The surface covered by this nanobody lay on a DDE-type integrase/transposase/recombinase from Corynebacterium, where a strand ran through a short loop into a helix. It offered exposed backbone, several charged side chains and some hydrophobic patches. Every structure and binding outcome here came from prediction, and nothing was measured.

Target sequence: MPTTHLCGDITYLRTGQGWMYLATVIDLTTRMIVGWQISERMTTNLVEDALVMAHKAGYVAGNAIVHTDRGSQYTSKQFAAATCRMDVRLSLRSH

Starting nanobody: QVQLVESGGGLVQAGGSLRLSCAASRRSLSDYNVAWFRQAPGKEREFVAKISWDGSSTTYGDSVKGRFTISRDKGKNTVYLQMDSLKPEDTAVYYCAAAHGFTGSLRPEAYLYWGQGTQVTVSS

Backbone model:
Amino acid sequence: MPTTHLCGDITYLRTGQGWMYLATVIDLTTRMIVGWQISERMTTNLVEDALVMAHKAGYVAGNAIVHTDRGSQYTSKQFAAATCRMDVRLSLRSH
Amino acid sequence: QVQLVESGGGLVQAGGSLRLSCAASRRSLSDYNVAWFRQAPGKEREFVAKISWDGSSTTYGDSVKGRFTISRDKGKNTVYLQMDSLKPEDTAVYYCAAAHGFTGSLRPEAYLYWGQGTQVTVSS
């Protein structure tokens, strides 16, 4: 069932071949990971695509809120535009 | 969000060659691993080839090794599949797909963006 409250986050994973970056989107009602993407590069595309995955899978209600920190990926114009296209409001954490 | 469009499919005689193109719009492919999959009628989608985001790594399905070559454009918007020594068993709809992630992902479920597909028909 779609949710109205989400959290976006990036986890840094150390591997034998260097750092990997896991972007996740979590349904705050169920605590379930509803979207994720992993890459060798930490980019705005990575965090957007984690949210796109959740949206395509039907987990994101219209007018939902996604809470994130103020990482540069989440504060970009690209990410803000993507959330708008998905009918999602972006809530950036102050601290 | 990426839009992918395949082109270059068609009818070709066995032993012939085709070159498929996968072009991206709205966003370049510079962040994405790109793969080709194919699906014959009544069969599951089969992995064909994959190229990493920087072009440094390629992976091929066993049935196409030595005959197909995947490559990507320096402009970062187009990926190609050169198909040589074609066989009737290569007849399928060919799809390009894009994802972030690890090398070695051969499963369609790992890919977030998909094209609509292009038909390849190899006659005997």
């Amino acid at each position: 069932m779609p949710t109205t409250h989400l959290c976006g986050d990036i986890t840094y994973l150390r591997t034998g071949q260097g750092w990997m970056y896991l972007a996740t989107v979590i349904d705050l009602t169920t605590r379930m990971i509803v979207g994720w993407q992993i890459s060798e590069r930490m980019t705005t595309n990575l965090v957007e695509d984690a949210l796109v995955m959740a949206h395509k899978a039907g987990y994101v209600a219209g007018n939902a809120i996604v809470h994130t920190d103020r990482g540069s990926q989440y504060t970009s114009k690209q990410f803000a535009a993507a959330t708008c296209r998905m009918d999602v409001r972006l809530s950036l954490r102050s601290h | 969000q990426v839009q992918l469009v395949e082109s270059g499919g068609g009818l070709v005689q066995a032993g012939g060659s085709l070159r498929l193109s996968c072009a991206a719009s709205r966003r370049s492919l510079s962040d994405y691993n790109v793969a080709w999959f194919r699906q014959a009628p009544g069969k599951e989608r089969e992995f064909v080839a994959k190229i990493s985001w920087d072009g440094s790594s390629t992976t091929y399905g066993d049935s196409v090794k030595g005959r197909f070559t995947i490559s990507r454009d320096k402009g970062k918007n187009t990926v190609y599949l050169q198909m040589d020594s074609l066989k009737p068993e290569d007849t399928a709809v060919y799809y390009c797909a894009a994802a972030h992630g690890f090398t070695g992902s051969l499963r369609p479920e790992a890919y977030l963006y998909w094209g609509q597909g292009t038909q390849v028909t190899v006659s005997s």

Numbering runs sequentially along each chain, not by an antibody scheme. At the start, the binder's CDR1 lay across target R41, T43, N45, E48 and D49, while CDR2 reached E40 and R41 in the loop. CDR3 spanned from the target strand around I38 to K56 on the helix. Each candidate was made from the best design so far, called the parent sequence.

The first candidate was D31→E/T103→M. In CDR1, D31 had formed a salt bridge with target R41 and hydrogen bonds with T43 and N45, while T103 in CDR3 had no lasting contact. With these replacements, predicted binding was enhanced, and both were carried forward. E31 kept the hydrogen bonds without the salt bridge, and M103 settled against target W36 and I38. The new hydrophobic contact may have outweighed the loss, though neither replacement was tested alone.

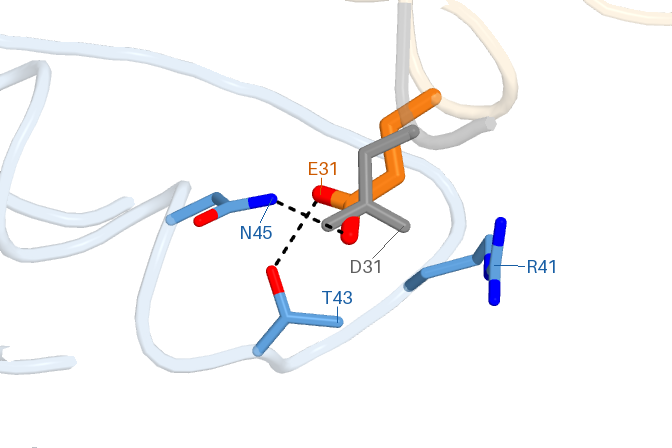
D31→E beside target R41, T43 and N45, with the old side chain gray, the new one orange and target residues blue. Each close-up shows one of several predicted models, with close polar atoms joined by dashes; the text follows the consensus of the predictions, so the two can differ.

Next came E31→W/F102→T. Binder E31 had bonded to target T43 and N45, and F102 in CDR3 had rested on target M20 and I38. This candidate's predicted binding was far weaker than that of the parent sequence. No reliable pose emerged, but crowding a polar site and shrinking a hydrophobic contact were both plausible costs.

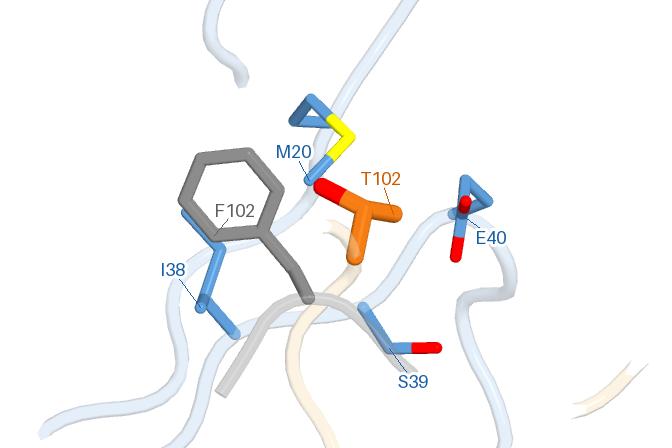
F102→T with target M20, I38, S39 and E40.

Y32→L/H100→I changed two residues that hydrogen-bonded to target D49, with H100 in CDR3 also touching Q37, S39, N45 and L46. With this pair, the binder was predicted to hold the target far less firmly. It could not be placed with confidence, perhaps because neither aliphatic side chain could donate a hydrogen bond to the carboxylate.

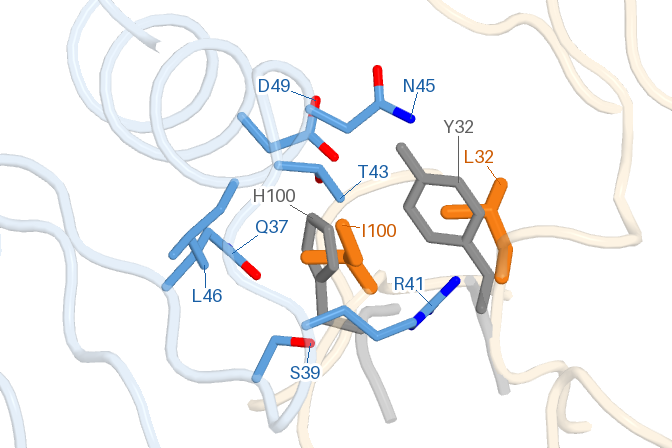
H100→I and Y32→L with target Q37, S39, N45, L46 and D49.

Consider F102→W/Y113→D, both in CDR3, where F102 had lain against target M20 and I38, and Y113 had bonded to target D49 and covered V52. The pair sharply worsened modelled binding and left the pose uncertain. An aspartate near target D49 would probably be repelled, and the larger indole may also have fitted poorly.

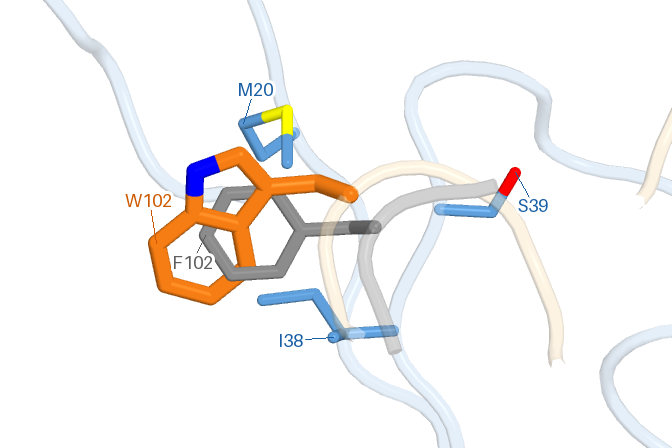
F102→W next to target M20, I38 and S39.

Y32→K/H100→K put lysines in place of two rings that bonded to target D49. Computed binding deteriorated greatly against the parent sequence, with no dependable pose. A positive charge might seem suited to an aspartate, but flexible lysines are costly to bury and probably could not reproduce the fit of the rings.

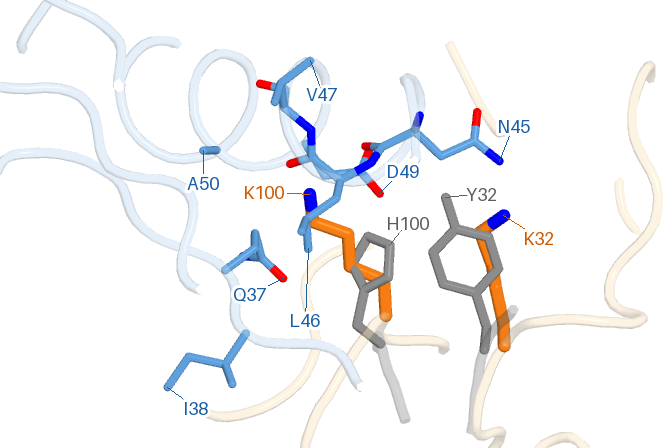
H100→K and Y32→K laid onto the parent pose, near target Q37, N45, L46 and D49.

In E31→S/H100→R, the glutamate had engaged target T43 and N45, and the histidine had sat between the target's strand and helix. With these applied, binding was predicted to be much reduced. The complex was too uncertain to inspect, though serine may have been too short and arginine too long for their sites.

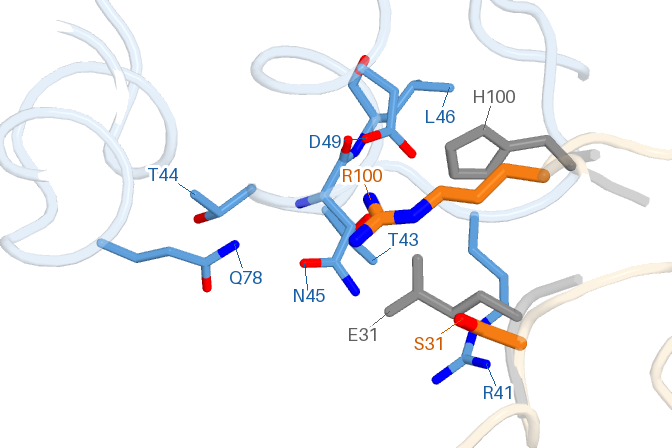
H100→R and E31→S laid onto the parent pose, near target T43, N45, L46 and D49.

H100→V/G101→S changed neighbours in CDR3. H100 had bonded to target D49 and touched Q37, S39, N45 and L46, while G101 had no persistent contact in this parent sequence. The candidate's predicted binding was stronger, and it became the parent sequence. V100 nestled against target Q37, L46 and D49, and S101 hydrogen-bonded to target Q37 and the backbone of I38. Binder R27 left target N45 and D49 for Q78, near the like charge of R85. A compact hydrophobe and new bonds to the strand apparently more than repaid the lost histidine bond.

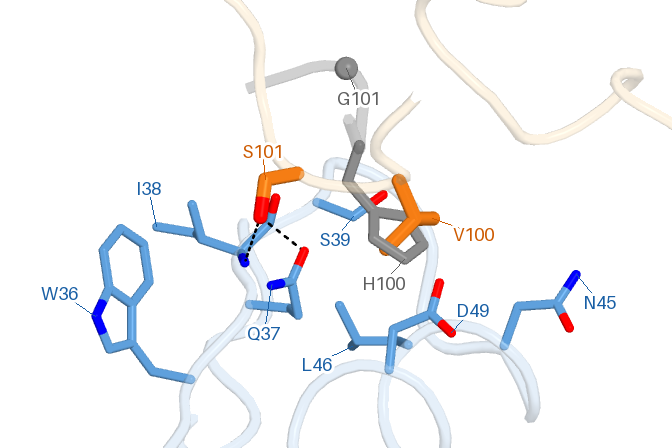
H100→V and G101→S with target Q37, I38, L46 and D49.

Y32→F/F102→H followed. Y32 had touched target N45 and bonded to D49, while F102 lay on target M20 and I38 and now paired its backbone with that of I38. With these replacements, the modelled binder held the target far less firmly, and no convincing pose was found. Losing the tyrosine hydroxyl, making the ring at 102 polar, or both could have been responsible.

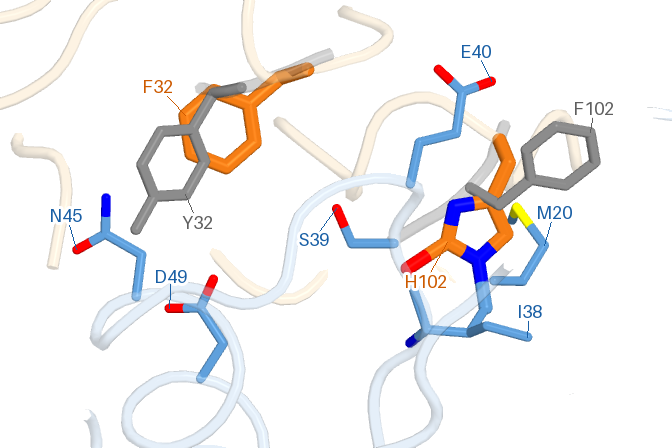
F102→H and Y32→F with target M20, I38, N45 and D49.

Take E31→D/V100→Y, where E31 had contacted target R41, T43 and N45, and V100 had touched target Q37, L46 and D49. The pair made predicted binding much worse. D31 regained the salt bridge to target R41 but lost T43, which now bonded to Y100, as did the backbone of R41. The large ring may have competed with CDR1 for the target loop, so its new bonds need not have been a net gain.

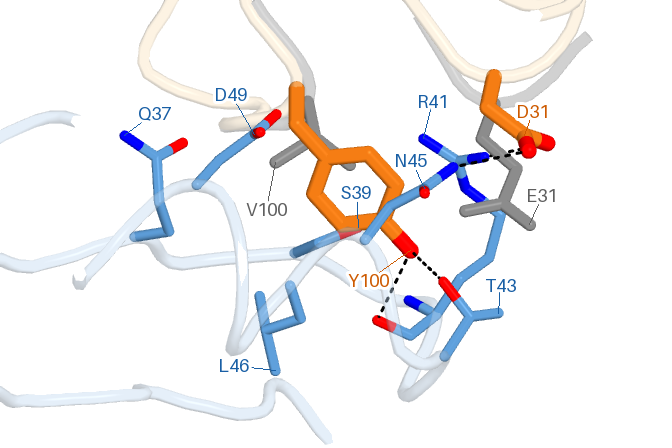
V100→Y and E31→D with target S39, R41, T43, N45 and L46.

E31→N/S101→L altered the glutamate bonded to target T43 and N45 and the serine bonded to target Q37 and I38. Computed binding fell far below that of the parent sequence. The binder shifted, with N31 only grazing target R41 and N45, and L101 brushing target S39. Binder W53 lost its bond to target E40, and F102 its backbone pairing. Loosening two polar anchors together probably let the binder slide.

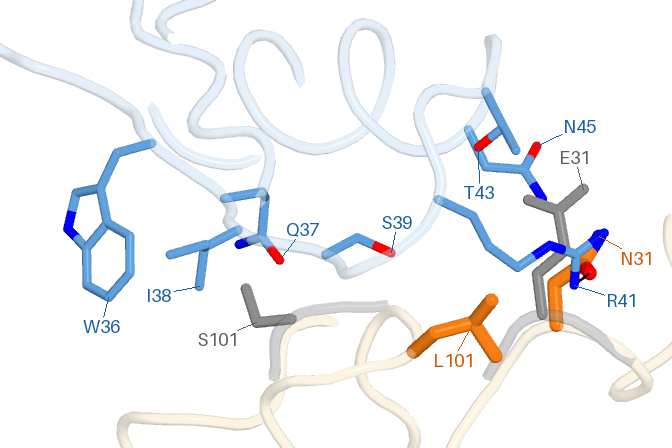
E31→N and S101→L with target Q37, I38, S39, R41, T43 and N45.

E31→D/S101→L replaced the same two partners of the target's loop and strand. With this version applied, expected binding was again greatly reduced. D31 paired with target R41 and bonded to N45 but missed T43, while L101 leaned on target W36 and Q37 without the serine's hydrogen bonds. Binder F102 also stopped packing against target I38, suggesting that leucine disturbed the seating of CDR3.

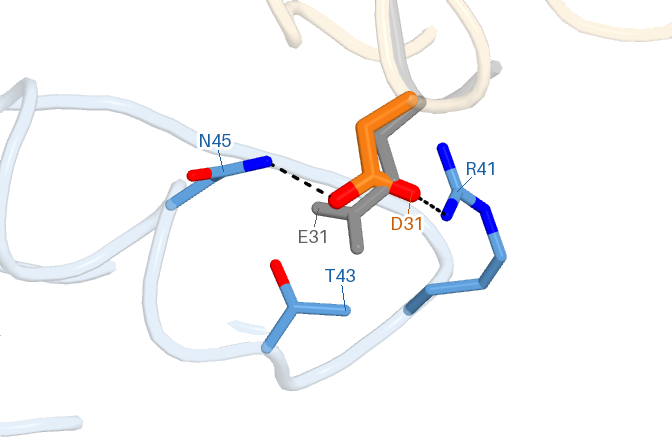
E31→D beside target R41, T43 and N45.

In E31→I/F102→H, the glutamate had bonded to target T43 and N45, and the phenylalanine had covered target M20 and I38. This candidate's modelled binding was far weaker, with no trustworthy pose. It put a nonpolar residue at a polar site and a polar residue at a nonpolar one, and either mismatch may have mattered.

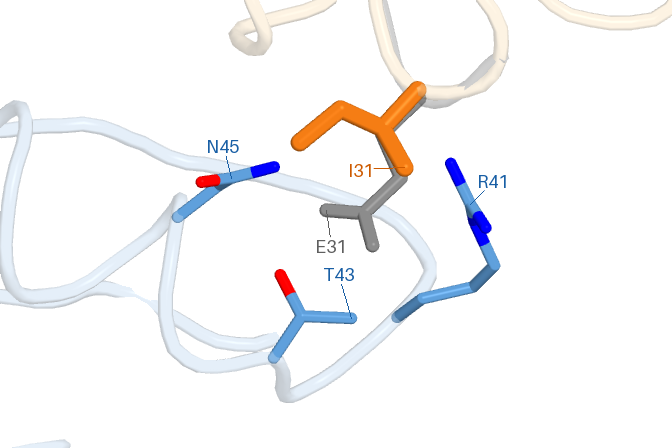
E31→I laid onto the parent pose, beside target R41, T43 and N45.

S30→E/W53→Y involved CDR1 and CDR2. S30 had only skimmed target R41, and W53 had bonded to target E40 and leaned on R41. With this pair, the binder was predicted to hold the target more firmly, and both replacements entered the parent sequence. Y53 kept the tryptophan's contacts and added packing against target E40, while E30 remained peripheral. The phenol may have fitted the loop better, and E30 may have felt some attraction to target R41, but their contributions could not be separated.

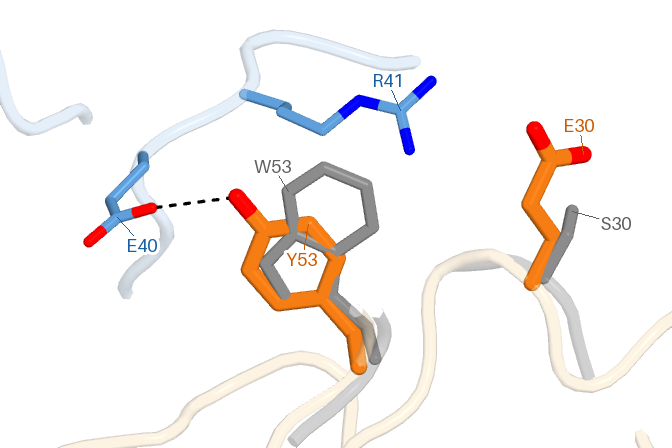
W53→Y and S30→E with target E40 and R41.

Consider next V100→L/M103→D, where V100 now rested on target N45 and L46, and M103 on target I38. The pair worsened predicted binding. L100 additionally reached target D49, but D103 found no stable partner. Binder S101 and F102 both lost their bonds to the target's I38 backbone, and R27 lost its salt bridge to target E48. A charge beside the hydrophobic patch, or extra bulk at 100, may have lifted CDR3 from the strand.

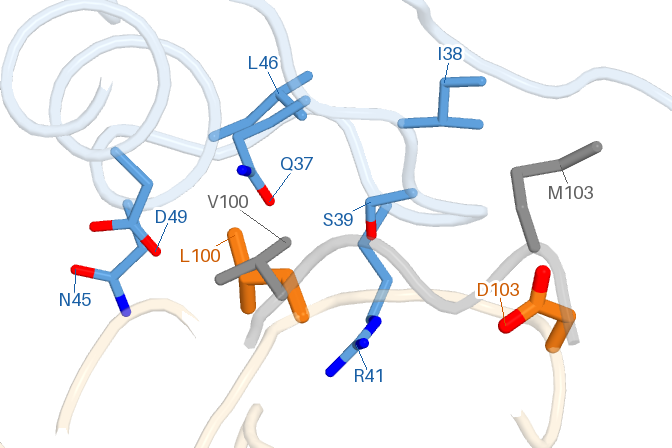
V100→L and M103→D with target I38, N45, L46 and D49.

Y53→E/Y113→E replaced one tyrosine lying on target E40 and R41 and another lying on target D49 and V52. Computed binding deteriorated severely, and the pose was unresolved. Each tyrosine had hydrogen-bonded to a carboxylate, so the glutamates probably turned attraction into repulsion.

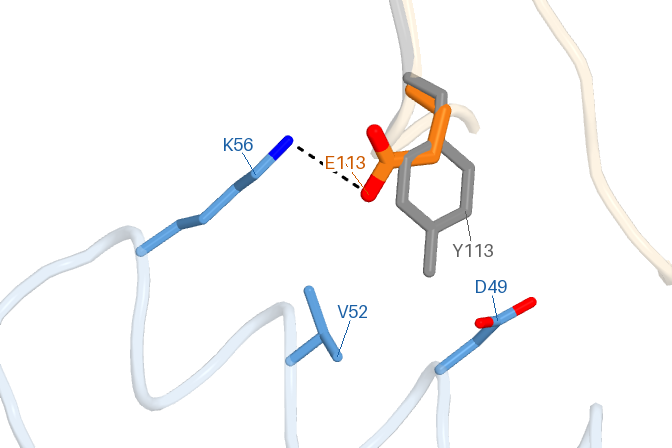
Y113→E with target D49, V52 and K56.

In E31→D/L112→N, E31 had bonded to target T43 and N45, and L112 in CDR3 had covered D49, V52 and M53 on the target helix. With these applied, predicted binding was reduced. D31 kept those bonds and added the salt bridge to target R41. N112 bonded to the backbone of target D49 but gave up M53, and binder Q1 and Y113 both came off target V52. Thinner hydrophobic packing along the helix seemed the likelier cost.

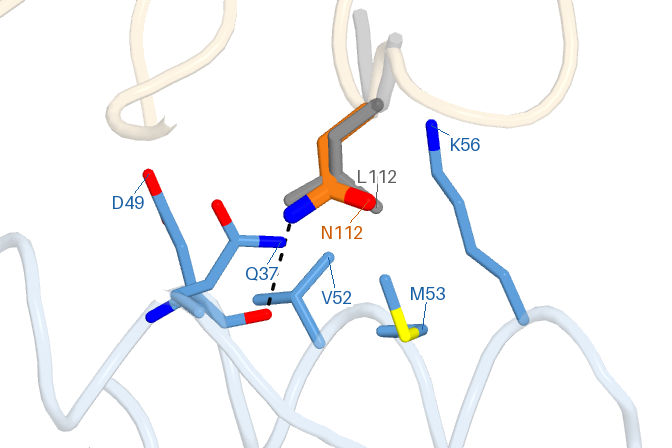
L112→N with target D49, V52, M53 and K56.

E30→Q/L112→M changed a residue at the fringe of target R41 and the leucine over target D49, V52 and M53. This candidate's predicted binding was far weaker than that of the parent sequence. Q30 stayed marginal, M112 no longer touched target D49, and binder Y113 lost target V52. These modest changes did not account for so large a drop.

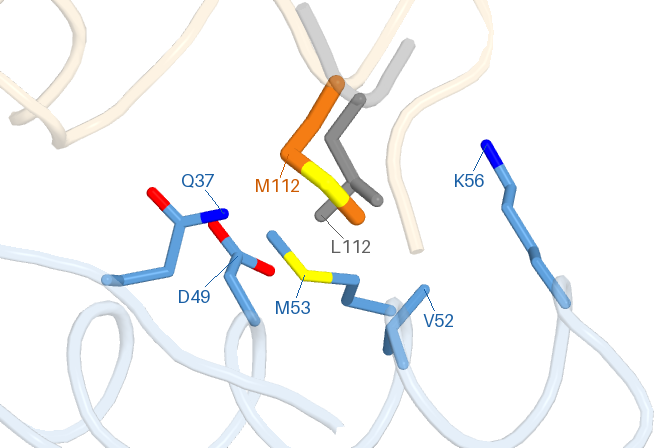
L112→M with target D49, V52, M53 and K56.

Y32→W/Y113→R replaced both tyrosines that hydrogen-bonded to target D49. With this pair, the modelled binder held the target much less firmly and had no well-defined placement. Both new side chains can donate hydrogen bonds, so the size and geometry of tyrosine presumably mattered at one or both positions.

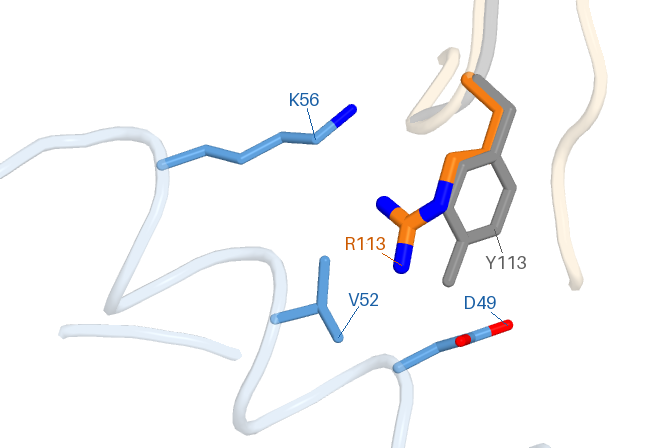
Y113→R laid onto the parent pose, near target D49, V52 and K56.

Take V100→L/L112→M, where the valine had touched target N45 and L46, and the leucine target D49, V52 and M53. The pair greatly worsened expected binding and gave no pose worth interpreting. Each replacement had appeared in another weaker candidate, hinting that shape mattered at these sites as well as hydrophobicity.

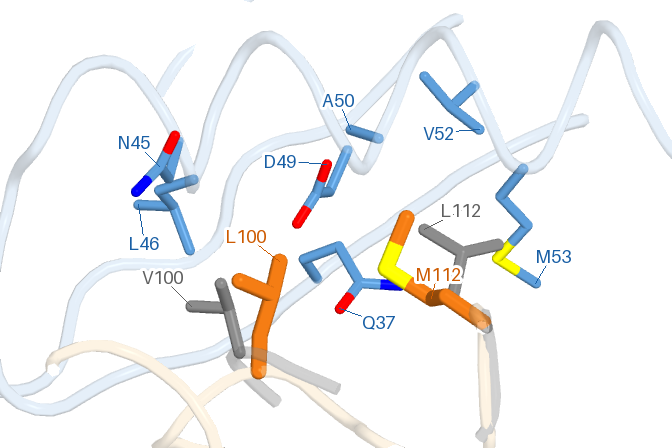
L112→M and V100→L laid onto the parent pose, near target N45, L46, D49, V52 and M53.

The best design overall therefore combined D31→E/T103→M, H100→V/G101→S and S30→E/W53→Y. It was predicted to bind far better than the starting nanobody, and its interface was modelled with confidence.

Final nanobody: QVQLVESGGGLVQAGGSLRLSCAASRRSLEEYNVAWFRQAPGKEREFVAKISYDGSSTTYGDSVKGRFTISRDKGKNTVYLQMDSLKPEDTAVYYCAAAVSFMGSLRPEAYLYWGQGTQVTVSS

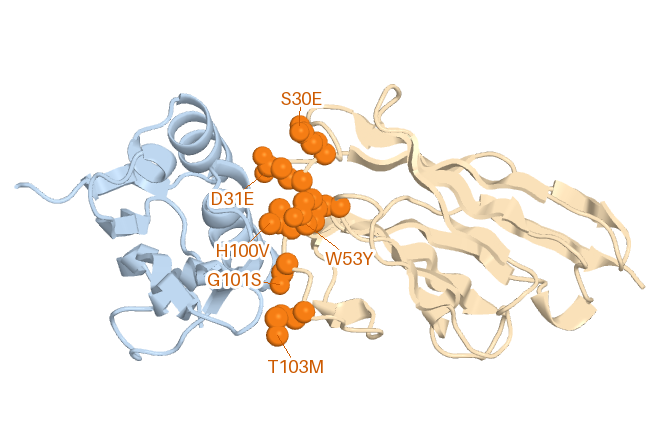
The whole final complex, with the target pale blue, the binder pale orange and the side chains that differ from the start as orange spheres.

Because replacements always came in pairs, the preferences at single positions remain inferences. On the target helix, the predictions favored binder tyrosines at 32 and 113, both bonding to target D49, and a leucine at 112 over target V52 and M53, supported by binder Q1 and R27 at target E48. Around the target loop, they favored a glutamate at 31 reaching target T43 and N45, and a tyrosine at 53 against target E40 and R41, accompanied by a peripheral glutamate at 30. In CDR3, they favored a compact valine at 100 against target L46, a small polar serine at 101 bonding to the strand, and hydrophobic F102 and M103 over target M20 and I38, with the backbone of F102 paired to that of I38.

The predictions disfavored candidates that put acids opposite target E40 or D49, long or bulky residues at binder 100 or 101, or polar residues at binder 102 or 103. Even conservative changes to binder Y32, F102 or L112 appeared only in candidates with weaker predicted binding.